# Reading an antibody interface with GrpE, one variant at a time

The target is the GrpE protein from Chitinophaga.

Target sequence: MDPLLTLHIRIINQVFELDKKTTAKPELLSLQRNIDRIKQHFEEAGYTILNPLGEPYRETRVDYEASITGDMAAEMEIVNVIKPVVYYTEGGQKSILQKGVVIAAAK

Starting antibody Fv, with heavy (HC) and light (LC) chains each numbered sequentially: VH: QVQLVQSGAEVKKPGASVKVSCKGSGYSFTSYSLHWVRQAPGQRLEWIGEIDLKPVYAKYNQKFKGRVTLTVDISASTAYMELSSLRSEDTAVYYCARASSSGALAIWGQGTLVTVSS VL: DVVMTQSPLSLPVTPGEPASISCRSSQSVVRISGKNALNWYLQKPGQSPQLLIYGVSNRASGVPDRFSGSGSGTDFTLKISRVEAEDVGVYYCMQNAYIPNTFGQGTKVEIK

The predicted pose of the binder on its target:
């Protein structure tokens, strides 16, 4: 993988962690604005940062790897996201630069 | 064969919203992103945004942030652009266009004239 | 935003003679892959834009070989080796390395 793409993925992962740590804390609202601006700069450069938290778990998805917690059920959802899904668009081609790392559980 | 067919011309008052449709045919609809571009009379082309379909994800020109929404109805092979809080300077021809594998806008709709006048 | 600047903005030509249009970007439009993300469109009177050249120098399907593109980095050129009457319209360069994608002002080519 291109060294610059690798560096950007590392930065994106840190921004994702900052976003998670600040999201539920009203006293950190101004930091969320800076985090959102950083994410926007990556999007302007061709990255897409997807947080699948709360989506139905689908075994057929190829853009994340899931660990199951608790009992299997007919309806499963993503209850925690360790790493976001990161896409990069080069010309008209979109590729997965990072598979998401998620935890799924019964609804 | 490959076609993008847009909805007809619209006349709107300032402050209203408009929703332009773009129906794709002759290709696998979800395999290509759709872009929206407008052209005010006598002006350059202006990129509004794009929408990917696998997964559905929209990106916008920040100039229009908060006023434009891109959506799709995959079962109808139709994309939509909704522009709200219309102003007279929004009078333009609005195009949808499909990106090729190179990212260039190779297939264009016929355009939809939106006129905003009081 | 990346500003695209075309020159000239108006280009009257005699049929059979060459034409050249310049496009300059305010910053490099080279993607990480090393590819220049610069395209050319023609908008004929009353029509939707049509793609002529993508990736600096690649002709789109059905585009005659009298059209050629060149350049790199921030400076790009479209050449028409022998202008025909059907070539009249407004030519736009466009970068798609960055969002928002941006177009030049247009160069109106018309017959003298």
């Amino acid at each position: 993988m291109d060294p610059l793409l690798t560096l950007h993925i590392r930065i994106i992962n840190q921004v994702f962690e900052l976003d998670k740590k600040t999201t539920a804390k009203p006293e950190l609202l101004s930091l969320q604005r800076n985090i959102d601006r950083i994410k926007q700069h990556f999007e302007e450069a061709g990255y897409t940062i997807l947080n699948p938290l709360g989506e139905p778990y689908r075994e057929t998805r190829v853009d994340y790897e899931a660990s199951i917690t608790g009992d299997m059920a007919a309806e499963m959802e993503i209850v925690n996201v360790i790493k976001p899904v990161v896409y990069y668009t080069e010309g008209g081609q979109k590729s997965i630069l990072q598979k998401g790392v998620v935890i799924a559980a019964a609804k | 064969q490959v076609q993008l067919v847009q909805s007809g011309a619209e006349v709107k008052k300032p402050g209203a919203s408009v929703k332009v449709s773009c129906k794709g045919s002759g290709y696998s609809f979800t395999s290509y992103s759709l872009h929206w571009v407008r052209q005010a009379p006598g002006q350059r082309l202006e990129w509004i945004g794009e929408i990917d379909l696998k997964p559905v994800y929209a990106k916008y020109n920040q100039k229009f942030k908060g006023r434009v929404t891109l959506t799709v109805d995959i079962s109808a092979s139709t994309a939509y652009m909704e522009l709200s809080s219309l102003r007279s300077e929004d009078t333009a021809v609005y195009y949808c266009a499909r990106a090729s594998s190179s990212g260039a806008l190779a297939i264009w709709g016929q355009g939809t004239l939106v006129t905003v006048s009081s | 935003d990346v500003v695209m600047t075309q020159s000239p903005l108006s280009l009257p030509v005699t049929p059979g003679e060459p034409a050249s249009i310049s496009c300059r970007s305010s910053q490099s439009v080279v993607r990480i892959s090393g590819k220049n993300a610069l395209n050319w469109y023609l908008q004929k009177p009353g029509q939707s834009p049509q793609l002529l050249i993508y990736g600096v120098s690649n002709r789109a399907s059905g585009v005659p070989d009298r059209f050629s593109g060149s350049g790199s980095g921030t400076d790009f050129t479209l050449k028409i080796s022998r202008v025909e009457a059907e070539d009249v319209g407004v030519y736009y360069c466009m970068q798609n390395a960055y969002i928002p994608n941006t177009f030049g002002q247009g160069t109106k080519v018309e017959i003298k």

Every structure and binding outcome here comes from a computational prediction, and none is measured.

## 1. LC S33Y

In the starting design, our first baseline, LC S33 in CDR-L1 hydrogen-bonds to target E90. How would a tyrosine here change engagement with GrpE?

Prediction: It greatly weakens engagement.

The variant has no reliable bound pose. Serine holds its hydroxyl close to the backbone, and the much longer tyrosine probably cannot offer E90 the same bond without displacing the loop.

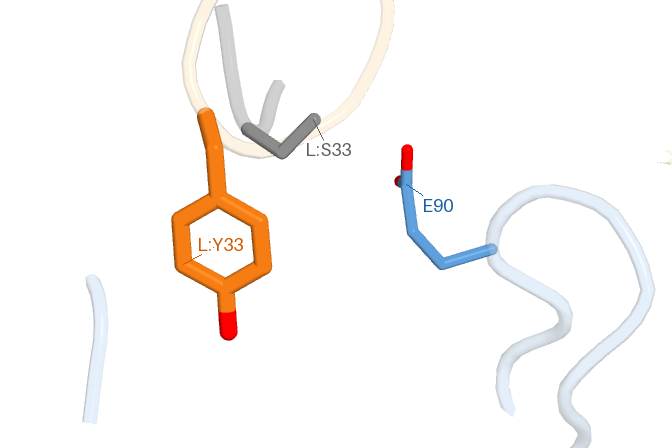
LC S33Y is laid onto the baseline pose, with the old side chain in gray, the new one in orange and target E90 in blue. Here and below, any dashes link polar atoms that lie close in one sampled model; the description keeps to bonds found in a majority of the models.

## 2. HC P55V and LC R31H

HC P55 in CDR-H2 rests against target Y87, while LC R31 in CDR-L1 lies against target E90 and forms a salt bridge with it. What's the binding outcome of changing them to valine and histidine?

Prediction: A large reduction.

The model cannot place this antibody with confidence. Valine lacks proline's backbone constraint, and histidine is shorter than arginine and mostly uncharged, so either substitution could be responsible.

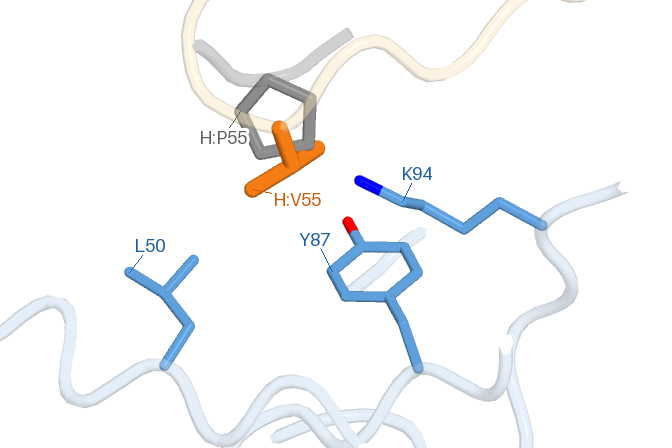
HC P55V is shown with target L50, Y87 and K94.

## 3. LC R31N

Here only the arginine paired with target E90 changes, becoming asparagine. Does this variant outperform the baseline?

Prediction: No, it underperforms by a wide margin.

No convincing complex emerges. A short, neutral amide probably lacks the reach and charge that suit arginine to this acidic spot.

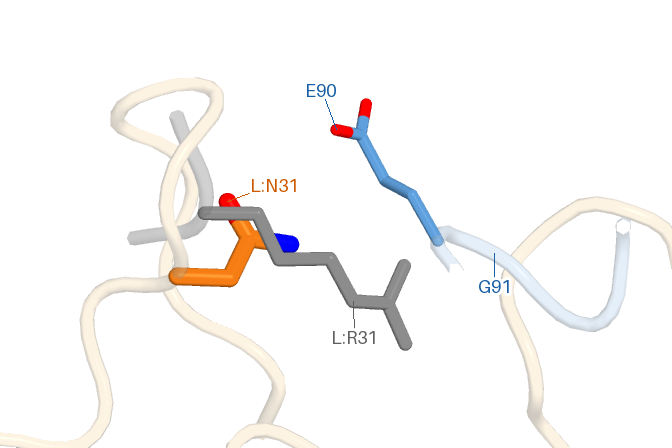
LC R31N is shown with target E90 and G91.

## 4. LC A97N

LC A97 in CDR-L3 only grazes target E44. What should we expect from an asparagine here, relative to the baseline?

Prediction: Binding is likely to be severely impaired.

The pose becomes uncertain, which so faint a contact does little to explain. Perhaps the loop has no room for a larger polar side chain.

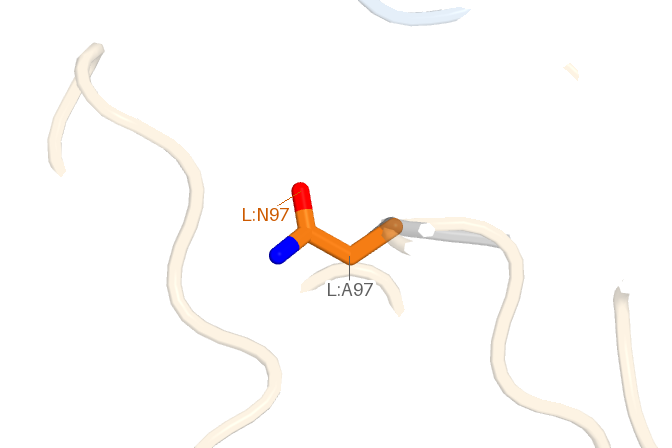
LC A97N is laid onto the baseline pose, with no target residue near enough to draw.

## 5. HC D52E

HC D52 in CDR-H2 forms a salt bridge with target K94. Does a glutamate here make the antibody bind more tightly?

Prediction: No, binding is far weaker.

The charge is preserved, yet the model finds no dependable pose. This suggests that geometry matters, and that one extra methylene puts the carboxylate out of position.

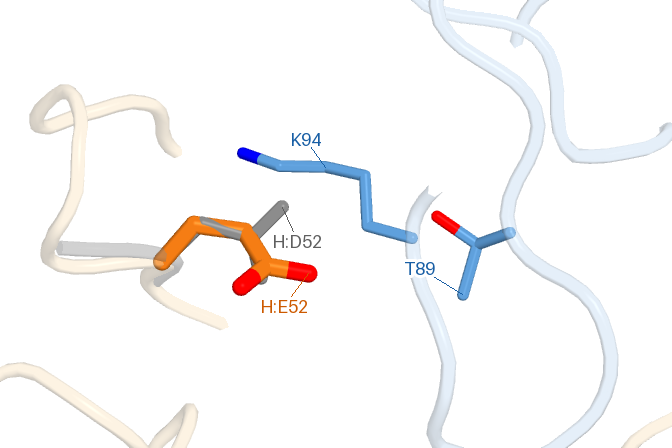
HC D52E is laid onto the baseline pose beside target T89 and K94.

## 6. HC D52S and HC K54D

Both CDR-H2 residues hold target K94, HC D52 by its salt bridge and HC K54 by a backbone hydrogen bond. How would serine at 52 and aspartate at 54 change engagement?

Prediction: They weaken engagement.

The bound arrangement is unresolved. An acid two positions along apparently cannot stand in for HC D52, although the effects of the two substitutions cannot be separated.

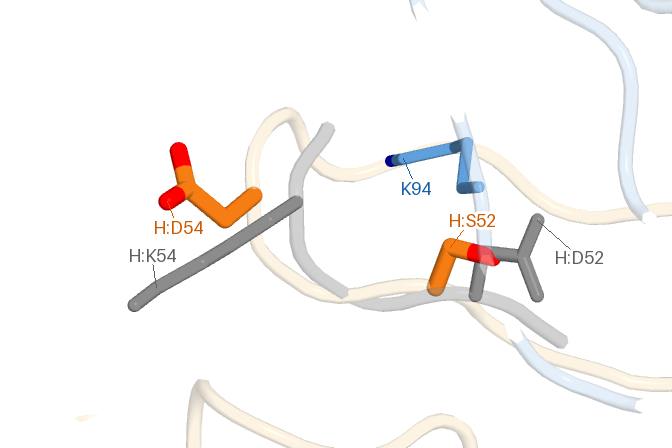
HC D52S and HC K54D are shown with target K94.

## 7. HC S101A and HC S102T

In CDR-H3, HC S101 shares a backbone-to-backbone hydrogen bond with target G92, and HC S102 brushes target G91 and G92. What's the binding outcome of alanine at 101 with threonine at 102?

Prediction: A steep reduction.

There is no trustworthy pose to inspect. Branched threonine might crowd the target's glycine turn, or losing the hydroxyl at 101 might reshape CDR-H3.

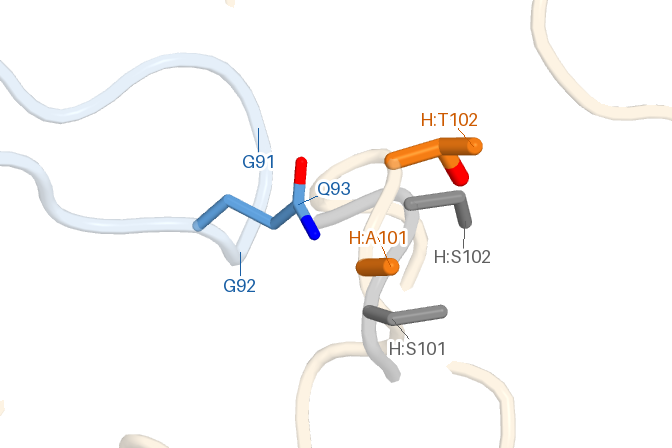
HC S101A and HC S102T are shown with target G91, G92 and Q93.

## 8. HC Y57K and HC S102Y

HC Y57 in CDR-H2 hydrogen-bonds to target E43 and lies against E43 and T48, while HC S102 skims the target's glycine turn. Does a variant with lysine at 57 and tyrosine at 102 outperform the baseline?

Prediction: No, it underperforms.

Its placement on GrpE is uncertain. Lysine could complement E43 but gives up a flat packing surface, and tyrosine may be too bulky at 102. Either could account for the loss.

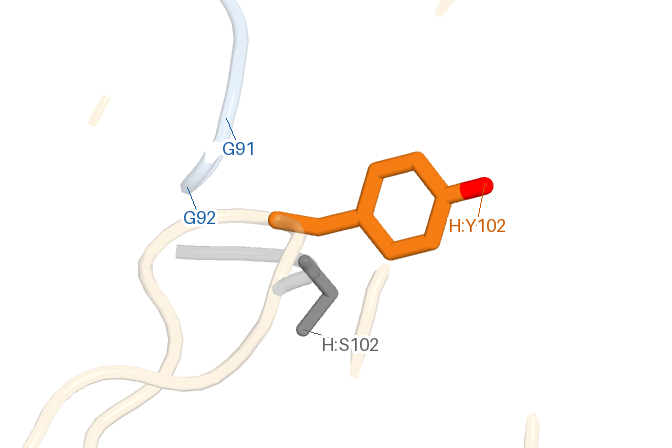
HC S102Y is laid onto the baseline pose beside target G91 and G92.

## 9. HC S101K

HC S101 meets target G92 backbone to backbone. What is the expected outcome of placing a lysine here?

Prediction: Binding is likely to be greatly improved.

HC K101 keeps the bond to G92, and elsewhere HC K59 settles against target E43. Added positive charge may suit this glutamate-rich site, but no new salt bridge appears, and the contacts do not explain so large a gain. This variant becomes the baseline.

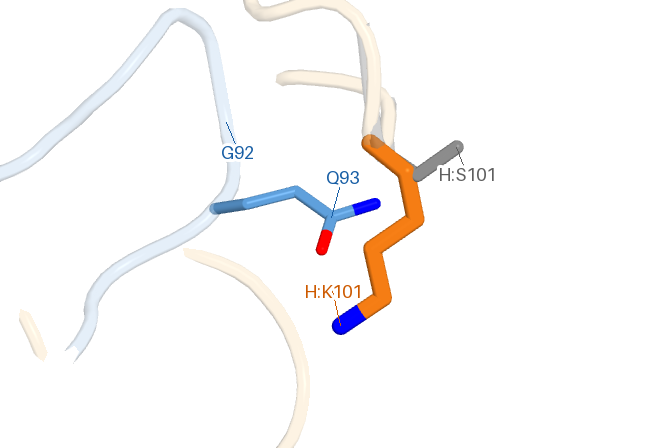
HC S101K is shown with target G92 and Q93.

## 10. LC I99T

LC I99 in CDR-L3 presses against E44 on a target helix, and their backbones share a hydrogen bond. Does the threonine variant bind more tightly than the baseline?

Prediction: No, binding is much weaker.

The backbone bond survives, but the packing against E44 is lost. Threonine branches like isoleucine but is smaller and more polar, so it probably covers the glutamate's hydrocarbon portion less well.

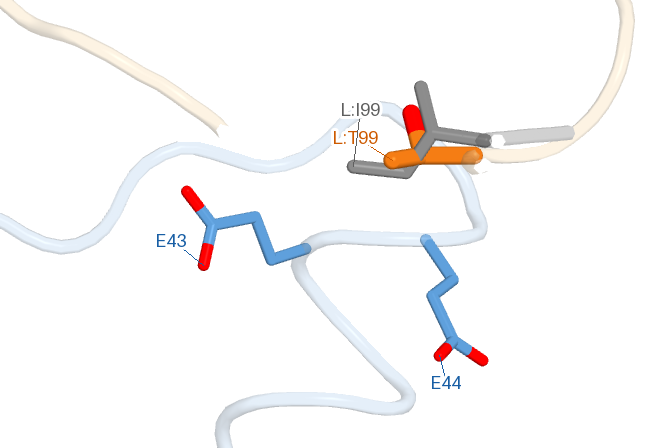
LC I99T is shown with target E43 and E44.

## 11. LC R31S

LC R31 still forms its salt bridge with target E90. How would a serine change engagement?

Prediction: It weakens engagement.

LC S31 touches E90 and hydrogen-bonds to it, and the LC S33 backbone also gains a bond to E90. However, the salt bridge is gone, as is the bond from HC K101 to target G92. The neutral contacts seem to replace only part of what arginine provides.

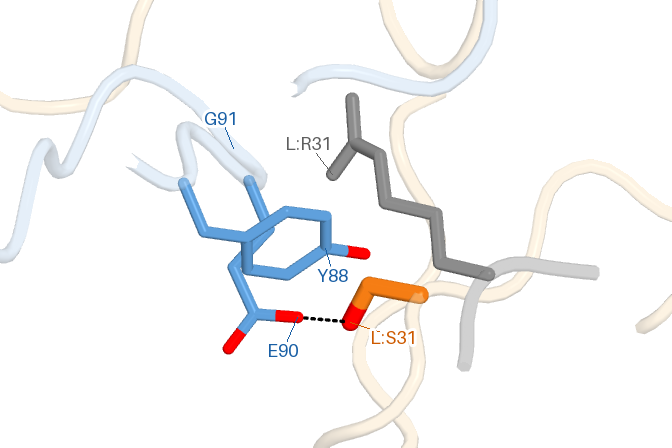
LC R31S is shown with target Y88, E90 and G91.

## 12. HC K54D and LC Y98R

HC K54 bonds to target K94 through its backbone, and LC Y98 in CDR-L3 lightly touches target E44 and A45. What's the binding outcome of aspartate at 54 with arginine at 98?

Prediction: A large reduction.

Both new charges look complementary to their target neighbors, yet no credible pose results. Both variants containing HC K54D lose ground, but neither tests it alone, so the cause stays open.

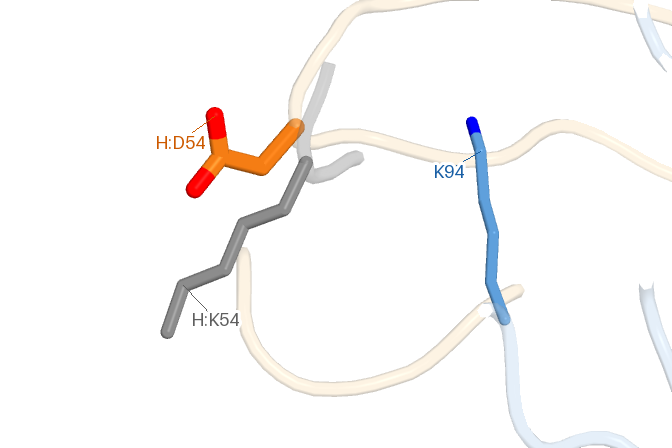
HC K54D is shown with target K94.

## 13. LC V29L and LC A37Y

Neither LC V29 nor LC A37, both in CDR-L1, makes lasting contact with GrpE. Does a variant with leucine at 29 and tyrosine at 37 outperform the baseline?

Prediction: Yes, it outperforms the baseline.

LC L29 stays out of the interface, while LC Y37 hydrogen-bonds to target E90 and lies against E90 and G91. HC G103 gains a backbone-to-backbone bond with target G91, and LC R31 trades its salt bridge for a hydrogen bond to the backbone of target A45. LC I32 shifts its packing from target Y88 toward D2, and HC K101 loses its bond to target G92.

Tyrosine plausibly fills space that alanine cannot reach, though leucine may help by shaping the loop. Both substitutions join the baseline.

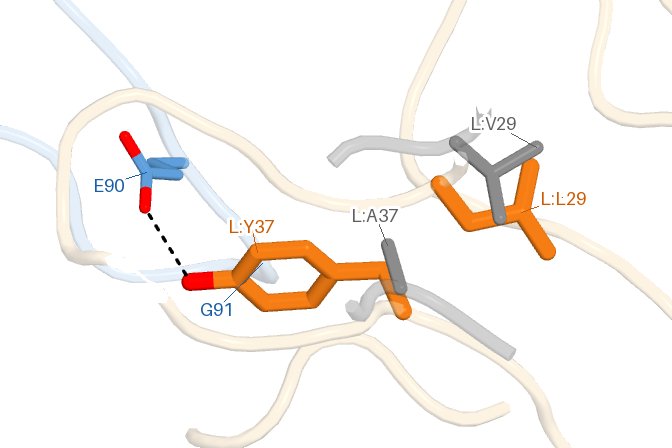
LC A37Y and LC V29L are shown with target E90 and G91.

## 14. LC R31W and LC Y98N

LC R31 now bonds to the backbone of target A45 and rests against A45 and E90, while LC Y98 sits at the fringe of target E44 and A45. What should we expect from tryptophan at 31 with asparagine at 98?

Prediction: Binding is likely to be severely impaired.

The model settles on no clear pose. A rigid indole probably cannot mimic flexible arginine, which fits the other losses at 31, but removing the ring at 98 may also contribute.

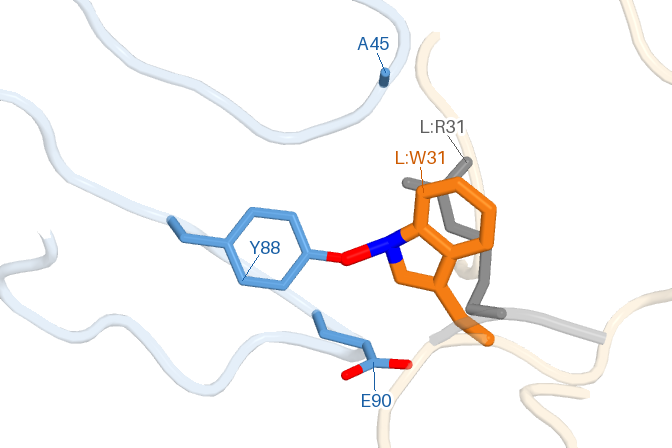
LC R31W is shown with target A45, Y88 and E90.

## 15. LC N101R

LC N101 in CDR-L3 has no persistent contact with the target. Does an arginine here give tighter binding than the baseline?

Prediction: Yes, the variant binds more tightly.

LC R101 makes no consistent contact either. Instead, the HC K101 backbone gains a hydrogen bond to target Q93, and LC Y98 closes against target A45. The benefit appears indirect, perhaps through loop positioning or overall charge. The substitution is carried into the baseline.

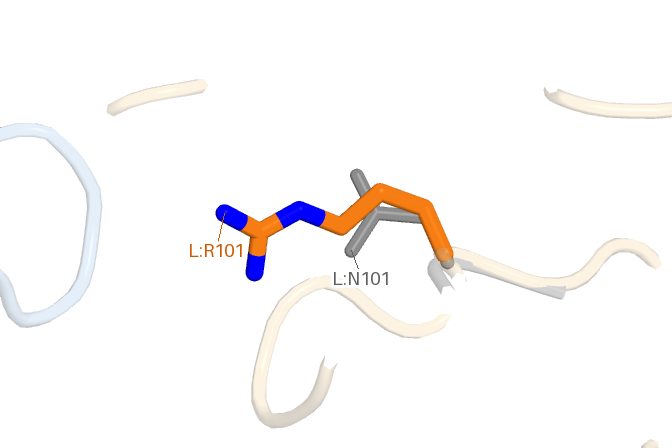
LC N101R is shown with no target residue near enough to draw.

## 16. HC K101T and LC Y37H

HC K101 holds target Q93 through its backbone, while LC Y37 hydrogen-bonds to target E90 and covers E90 and G91. How would threonine and histidine, respectively, change engagement?

Prediction: They leave engagement about the same.

HC T101 keeps the Q93 bond, and LC H37 still bonds to and touches E90. Its packing on G91 lapses, as does that of LC Y98 on target A45. Preserving the hydrogen bonds may be enough, though opposing effects could also cancel. The baseline stays as it is.

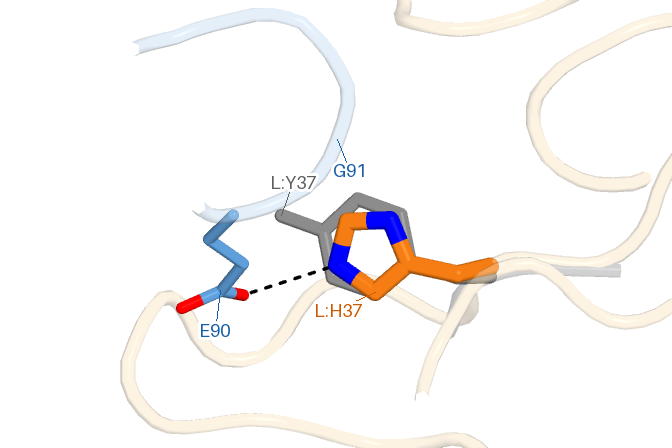
LC Y37H is shown with target E90 and G91.

## 17. LC I99T

In the current baseline, LC I99 still leans on target E44 and bonds to its backbone. What's the binding outcome of threonine in this setting?

Prediction: A reduction.

This time both the bond and the packing remain, so lost contacts do not explain the drop. Taken with variant 10, the result suggests that the larger, nonpolar isoleucine makes the better surface against E44.

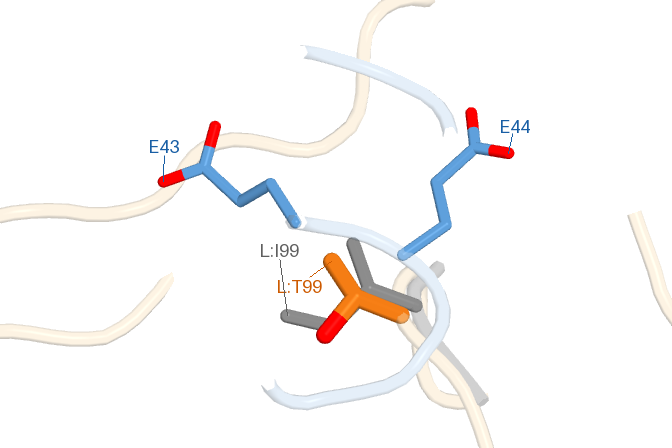
LC I99T is shown with target E43 and E44.

## The resulting design

The best design is variant 15, which carries HC S101K, LC V29L, LC A37Y and LC N101R. It is predicted to bind far better than the start, and its interface is modelled with confidence.

Final sequence: VH: QVQLVQSGAEVKKPGASVKVSCKGSGYSFTSYSLHWVRQAPGQRLEWIGEIDLKPVYAKYNQKFKGRVTLTVDISASTAYMELSSLRSEDTAVYYCARASKSGALAIWGQGTLVTVSS VL: DVVMTQSPLSLPVTPGEPASISCRSSQSLVRISGKNYLNWYLQKPGQSPQLLIYGVSNRASGVPDRFSGSGSGTDFTLKISRVEAEDVGVYYCMQNAYIPRTFGQGTKVEIK

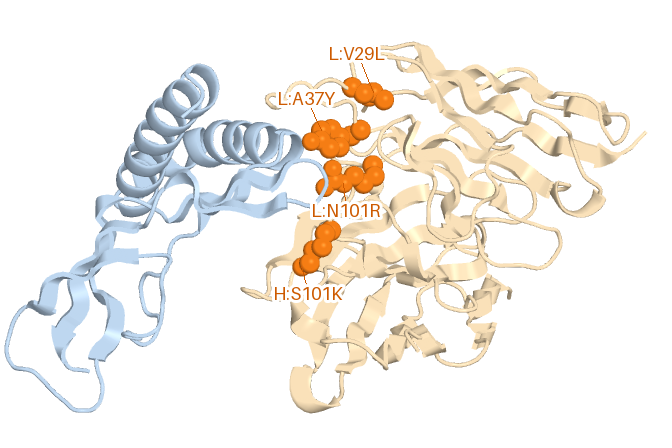
The whole final complex shows GrpE in pale blue and the antibody in pale orange, with side chains that differ from the start as orange spheres.

## What this target wants from a binder

The predictions favor surrounding target E90 with hydrogen-bonding groups from CDR-L1: a small serine at LC 33 and a polar ring at LC 37. Tyrosine at 37 is favored together with LC V29L, and histidine is comparable when paired with HC K101T. Arginine is preferred at LC 31, where it can reach either E90 or the target's A45 backbone. Next door, LC I32 covers target L4 and L5, though no variant tests it.

In CDR-H2, the predictions favor the short acid HC D52 opposite target K94. They also support keeping HC P55 against target Y87 and aromatic HC Y57 across target E43, T48 and L50, although each is changed only in a pair. HC K59, never varied, bonds to target Y47 and T48.

CDR-H3 meets target G91 to Q93 mainly through its backbone, with lysine favored over serine at HC 101. In CDR-L3, the predictions prefer nonpolar isoleucine at LC 99 against target E44 and arginine at LC 101, apparently in a supporting role.

The predictions argue against lengthening HC D52, enlarging LC S33 or LC A97, replacing LC R31, and putting threonine at LC 99. Paired substitutions also cast doubt on larger residues at HC 102, an acid at HC 54 and replacing LC Y98. At this site, a complementary charge does not appear to make up for a poor fit.